# A minibinder against an integron-associated effector binding domain

A tryptophan stands out from the β-sheet of this target, offering its broad indole ring to a binder's helix and the loop that follows. The target is an integron-associated effector binding protein domain-containing protein from Eubacteriales, possibly just one domain of it, and the binder is an 85-residue miniprotein. Nothing here is measured in a lab: the structures are predicted, and each outcome is called from a computed score.

Target sequence: MCFRLQLGGFLCKGALPQALQKVNEMIYTEWLTATKDYEFAAGYCVEYYGDPMNYENGTADENYYCEIWIPVKKK

Starting binder: MMNIVMKVKKIGDNLIVPVRVTDGDEVYEFELEVDKNGKATLKGEISKINPKALEEVLKIIELIFDRLQKYEELNFTVVIRPPKQ

The two are predicted to dock like this:
């Protein structure tokens, strides 16, 4: 029987690295400890980074967009 | 856990994915083509491709493929790393 993994997705907007650090802190200190429905299912996370060429200030742009995807499974 | 960086380029219905895998002091680089069904094939010659690094990348691509298809951006970066605390 295969165990299906799901990806929790967390949006991040703002200048790197600070914006991403803030979202990571929220995930690991608040969300994962408070959730009743999901548990961490893999020993990694995935970070999606939008194309910096689409932003006036690149990764330092206050509107720079990225996401964090966390492999999880339902309890 | 390996750190993996994928520089995804969308070309038609396919993805061209240059990959860099860092495992301690070792670095492996290769390129994959992923079709619209999520099937990945190695582009170029298989010369010094670490089988473990390739296997891990293929598993991760299978996991995230549907997500990759949703973005309109033609170029973006995906990074896989151990969770930070």
């Amino acid at each position: 029987m295969c165990f299906r993994l799901q990806l929790g997705g967390f949006l991040c907007k703002g200048a790197l690295p600070q914006a991403l650090q803030k979202v990571n802190e929220m995930i690991y200190t608040e969300w994962l400890t408070a959730t009743k429905d999901y548990e961490f299912a893999a020993g990694y996370c995935v970070e999606y980074y939008g194309d910096p060429m689409n932003y006036e200030n690149g990764t330092a742009d206050e509107n720079y967009y990225c996401e964090i995807w966390i492999p999880v499974k339902k309890k | 856990m390996m750190n993996i960086v994928m520089k995804v380029k969308k070309i038609g219905d396919n993805l061209i994915v240059p990959v860099r895998v860092t495992d301690g002091d070792e670095v492996y680089e290769f390129e994959l083509e992923v079709d619209k069904n999520g099937k990945a094939t190695l582009k170029g010659e298989i010369s010094k491709i670490n089988p473990k690094a390739l296997e891990e990348v293929l598993k991760i691509i299978e996991l995230i493929f549907d997500r990759l298809q949703k973005y309109e951006e033609l170029n973006f970066t995906v990074v896989i790393r151990p969770p930070k605390q």

That tryptophan is W69. The binder's helix lies across it and across target L5, L7 and Y44. A connecting loop passes over target Y48, the binder's last strand pairs with target C45, E47 and Y49 through backbone hydrogen bonds, and its tail reaches target Y28 and F40. Each candidate is made from the working design, the best one up to that point.

## The helix and the tail

The first candidate, L63E+P83K, is predicted to bind more tightly than the start. Binder L63 sits against target L5, L7, Y44 and P71. Glutamate keeps the L5 contact, adds a backbone hydrogen bond to it, and hydrogen-bonds to Y44, while nearby helix residues settle against target F3 and R4. In the tail, K83 gives up target Y28 but makes a backbone bond to G43, plausibly because lysine has the amide hydrogen that proline lacks. The credit cannot be divided, and both changes enter the working design.

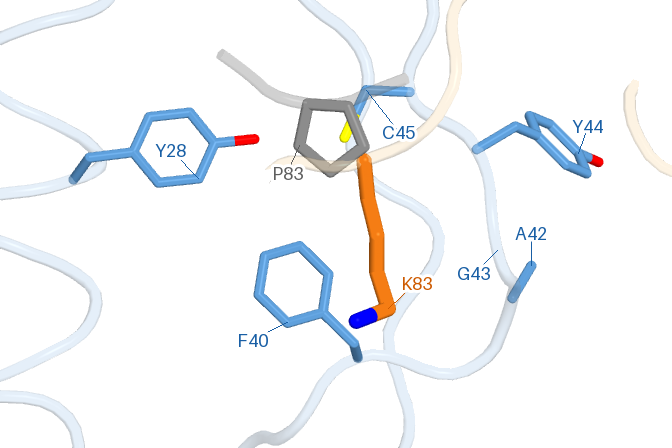
P83K, with the old side chain in gray, the new one in orange, and target residues including Y28, F40, G43 and Y44 in blue. The close-ups each come from a single predicted structure, whose polar contacts are dashed; a bond that most other predictions lack is treated as absent in the text.

K84R is computed to be favorable. Lysine already rests on target Y28, and arginine keeps that contact while adding a hydrogen bond involving the backbone. Its flat guanidinium group generally suits aromatic neighbors, and may help anchor the tail. The change is carried forward.

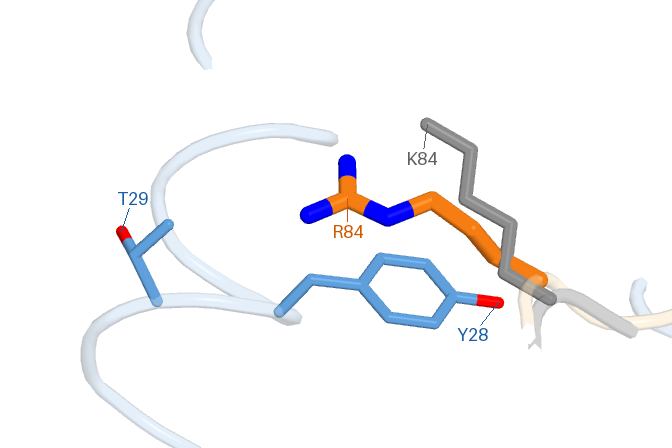
K84R beside target Y28 and T29.

## The connecting loop and the paired strand

E73D+F76M is inferior by the score and is set aside. Binder E73 hydrogen-bonds to target Y48 and the backbone of D51, whereas the shorter aspartate reaches only Y48. Methionine at 76 still touches Y48, though without an aromatic ring to lay against it. Farther off, binder E63 loses its backbone bond to target L5. This candidate alone cannot say which change is responsible.

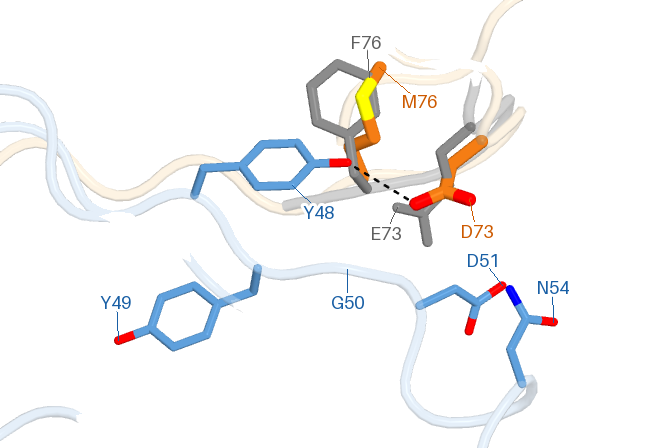
E73D+F76M near target Y48, Y49 and D51.

E73D+I80V is predicted to be harmless, with no gain to justify keeping it. Aspartate again loses the bond to target D51. Binder I80 spans target Y44 and V46, while valine, one carbon smaller, touches only Y44. Neither lost contact seems to bear much load.

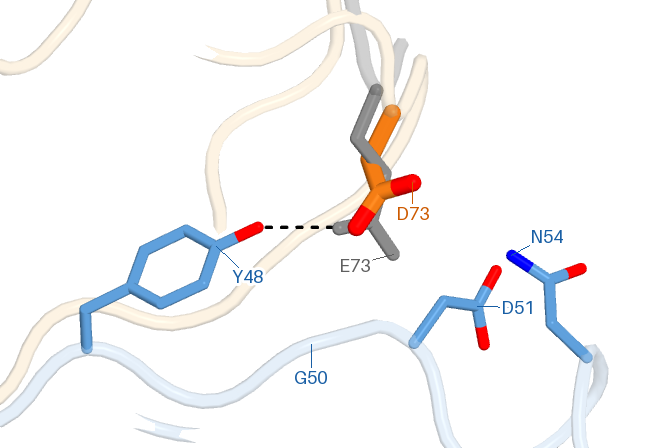
E73D with target Y48, G50, D51 and N54.

With F76M alone, the design is predicted to bind more weakly. The side chain moves from target Y48 to V46, and the binder shifts. Target Y49 now pairs with binder N75, and target E47 with binder T77, a slip of two residues in strand register. Binder L68 also leaves target W69, and binder Y71 leaves target E67. The rigid phenyl ring probably helps seat the strand, and F76 stays.

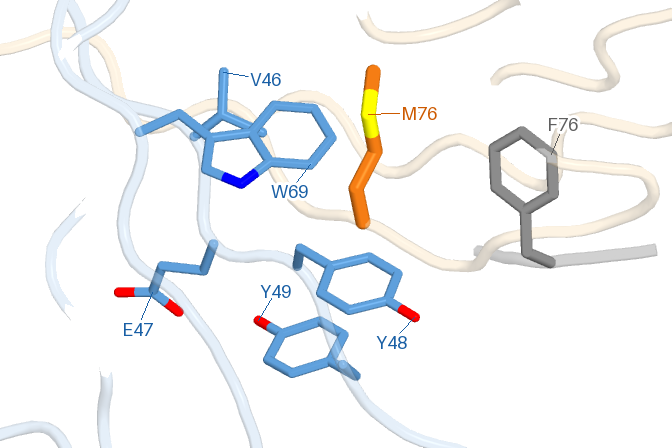
F76M among target V46, Y48 and W69, with the old binder laid onto the new pose.

## Around the rim of the site

E62D leaves the score about where it was and is not adopted. Both glutamate and aspartate make a backbone hydrogen bond with target R4. With that bond and the negative charge preserved, side-chain length appears to matter little.

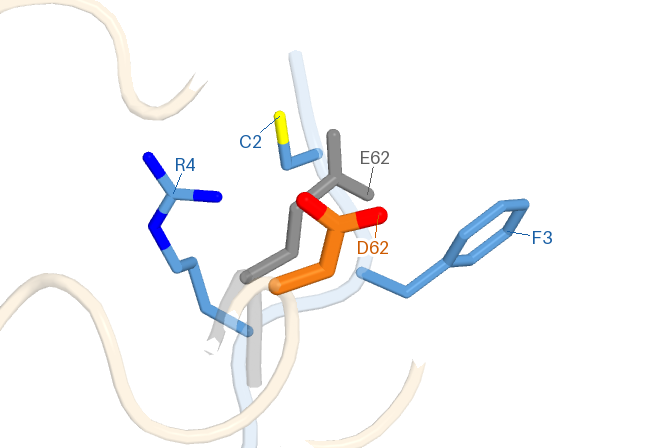
E62D beside target C2, F3 and R4.

The pair E73P+K83P is computed to be unfavorable. Proline at 73 loses the hydrogen bonds to target Y48 and D51 and only grazes the tyrosine. Proline at 83 recovers target Y28 but gives up F40 and the backbone bond to G43. New contacts from binder V78 to target V46, Y48 and W69 do not make up the difference. Lost hydrogen bonding at either position could explain the result, and neither proline is kept.

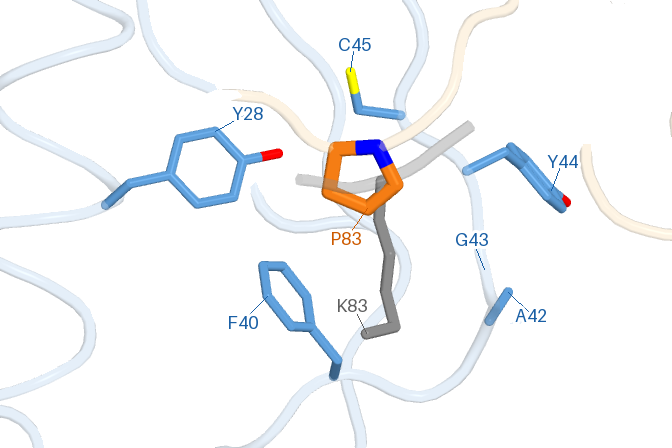
K83P near target Y28, F40, G43 and Y44.

E62F+F76L is predicted to be harmful. F62 exchanges the hydrogen bond with target R4 for packing against C2, F3 and R4, and L76 touches target V46 and W69 as well as Y48. Yet the binder shifts into the same slipped register seen with F76M alone, and binder L68 and Y71 lose contacts on the sheet. That resemblance points toward the missing ring at 76, although F62 may contribute. The working design stands.

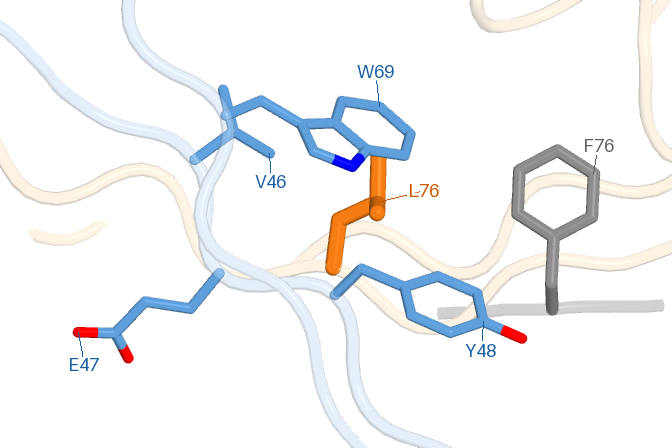
F76L among target V46, E47, Y48 and W69, with the old binder superimposed on the new pose.

## Over the target's aromatic residues

E63Y is predicted to weaken binding and is dropped. Glutamate hydrogen-bonds to both target L5 and Y44; tyrosine makes neither bond and lies against target P71 instead. Binder N37 and F65 also let go of target R4. The bulky ring seems to fit poorly where the helix meets the target's N-terminal segment.

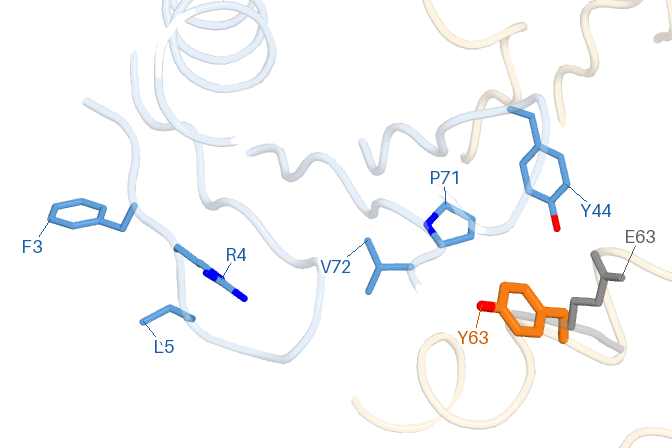
E63Y with target R4, L5, Y44 and P71.

On its own, E73D is computed to be neutral, so the working design keeps glutamate. The hydrogen bond to target Y48 survives, and the one to D51 disappears at no evident cost. This supports F76M as the damaging half of E73D+F76M.

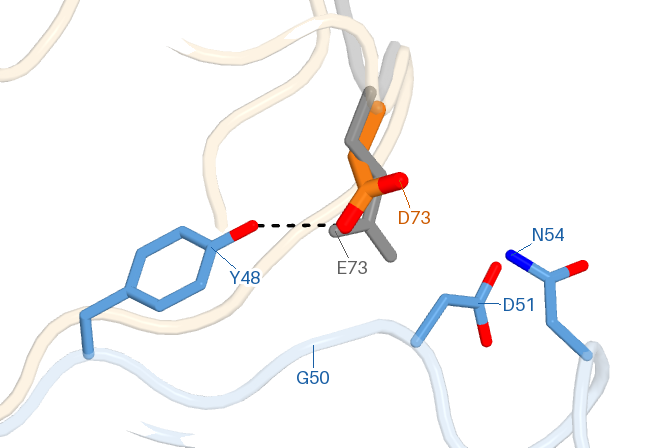
E73D beside target Y48, G50 and D51.

The single change I80V scores level with the working design and is not taken up. Valine holds target Y44 and loses V46, as before. Both side chains are β-branched and hydrophobic, which suits a strand and may be all this position needs.

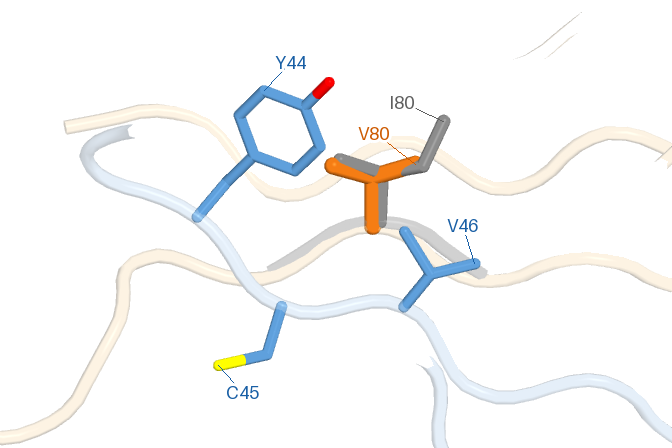
I80V against target Y44, C45 and V46.

Y71M+E73D is superior by the score. Binder Y71 lies against target Y48, E67 and W69 and hydrogen-bonds to E67. Methionine keeps only the two aromatic partners, and D73 again holds only Y48. Since E73D alone is neutral, Y71M is the likely source of the gain, though it is not tested separately. A flexible thioether may nestle between the rings better than tyrosine does, but the contacts themselves show only losses. Both changes join the working design.

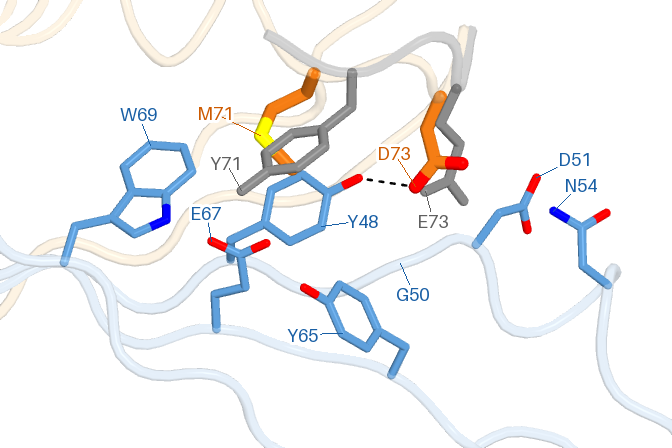
Y71M+E73D near target Y48, D51, E67 and W69.

For M71Q+F76M, the computed effect is unfavorable. Glutamine still touches target Y48 and W69, M76 still touches Y48, and binder R67 even gains a salt bridge to target E67, so the contacts do not explain the decline. A polar amide may suit this aromatic patch less well, but F76M is already predicted to be harmful by itself. Neither change is retained.

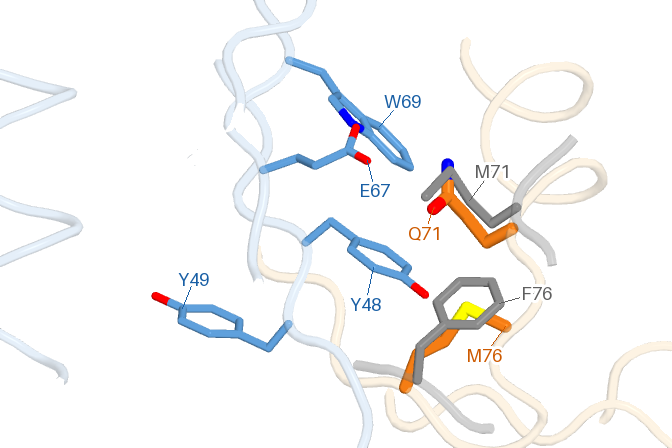
M71Q+F76M with target Y48, Y49, E67 and W69.

## The helix and tail on either side of target Y44

E63L+R84K is predicted to bind more weakly and is discarded. Leucine returns to target L5, L7 and P71 but loses the hydrogen bonds to L5 and Y44, and binder N37 and F65 release target R4. Lysine at 84 makes no lasting contact where arginine holds target Y28. Both changes undo parts of earlier gains, so both may contribute.

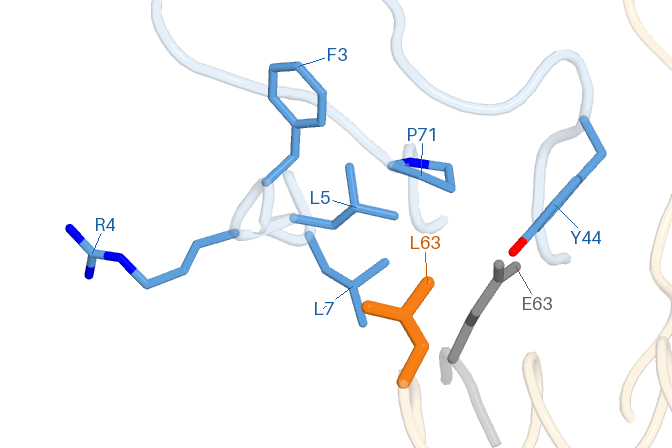
E63L among target L5, L7, Y44 and P71.

E63L+R84M is likewise inferior by the score. Leucine makes the same trade of hydrogen bonds for nonpolar packing, and methionine also fails to stay on target Y28. A long hydrophobic chain apparently cannot stand in for arginine, at least alongside L63. E63 and R84 remain.

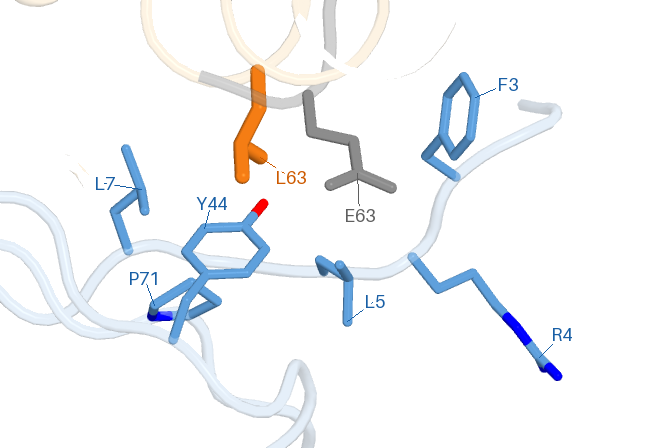
E63L with target F3, R4, L5 and Y44.

G38P+E63Q is predicted to be harmless but offers no advantage, and is not carried forward. Glycine at 38 has no stable target contact, and proline only brushes target R4. Glutamine reproduces glutamate's contacts with target L5 and Y44, suggesting that position 63 depends more on hydrogen bonding than on charge. The contacts of binder N37 with target R4 and binder I64 with target Y44 vanish here too, so their loss alone probably does not explain the leucine and tyrosine results.

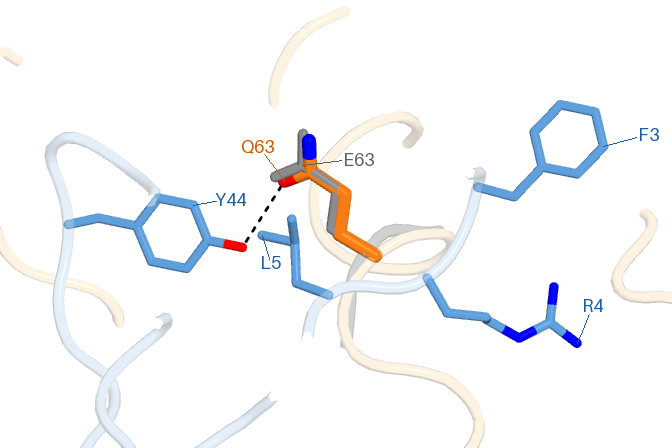
E63Q beside target F3, R4, L5 and Y44.

## The strand beside target E47

E62D+R81I is predicted to bind far more weakly. Binder E62 rests on target F3 in the working design, and aspartate only skims F3 and R4. Isoleucine at 81 preserves the backbone bond to target C45 and still touches E47, but cannot form arginine's salt bridge with it. The tail loosens as well, with binder K83 leaving target F40 and binder R84 losing its hydrogen bond to target Y28. Because E62D is neutral in an earlier working design, the lost salt bridge is the likeliest cause, although R81I is not isolated. Both changes are rejected.

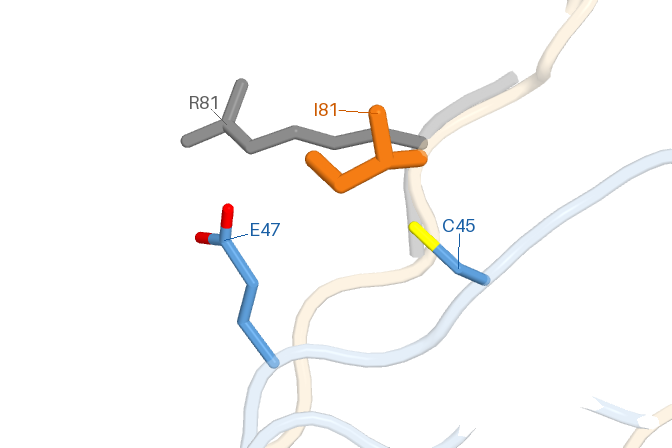
R81I against target C45 and E47.

## What the target wants from a binder

The best design overall comes from the Y71M+E73D candidate and carries L63E+Y71M+E73D+P83K+K84R relative to the start. It is predicted to bind far more tightly than the starting binder, and its interface is modelled with confidence.

Final binder: MMNIVMKVKKIGDNLIVPVRVTDGDEVYEFELEVDKNGKATLKGEISKINPKALEEVLKIIEEIFDRLQKMEDLNFTVVIRPKRQ

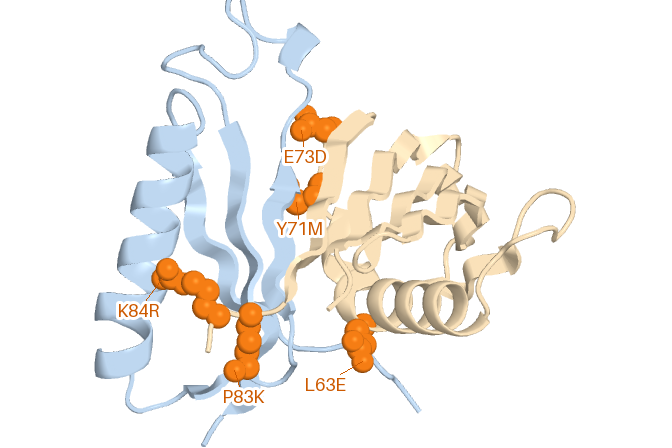
The whole final complex, with the target in pale blue, the binder in pale orange, and side chains that differ from the start as orange spheres.

The predictions favor a binder that extends the target's sheet, pairing binder T77, V79 and R81 with target Y49, E47 and C45. Along that strand they favor phenylalanine at 76 against target Y48 and, by inference, arginine at 81 to meet the charge of target E47. Over the aromatic patch of target Y48 and W69, they favor methionine at binder position 71, with binder R67 and L68 also covering the tryptophan.

On either side of target Y44, the preference appears to be for hydrogen bonds. Binder position 63 does best with glutamate or glutamine linking target L5 and Y44, position 83 with a residue such as lysine whose backbone can bond to target G43, and position 84 with arginine on target Y28. Conservative shortening at binder positions 62, 73 and 80 is tolerated.

The predictions argue against methionine at 76 and tyrosine at 63. On the evidence of paired changes, they also discourage leucine at 63 or 76, proline at 73 or 83 and, most strongly, giving up the salt bridge at 81.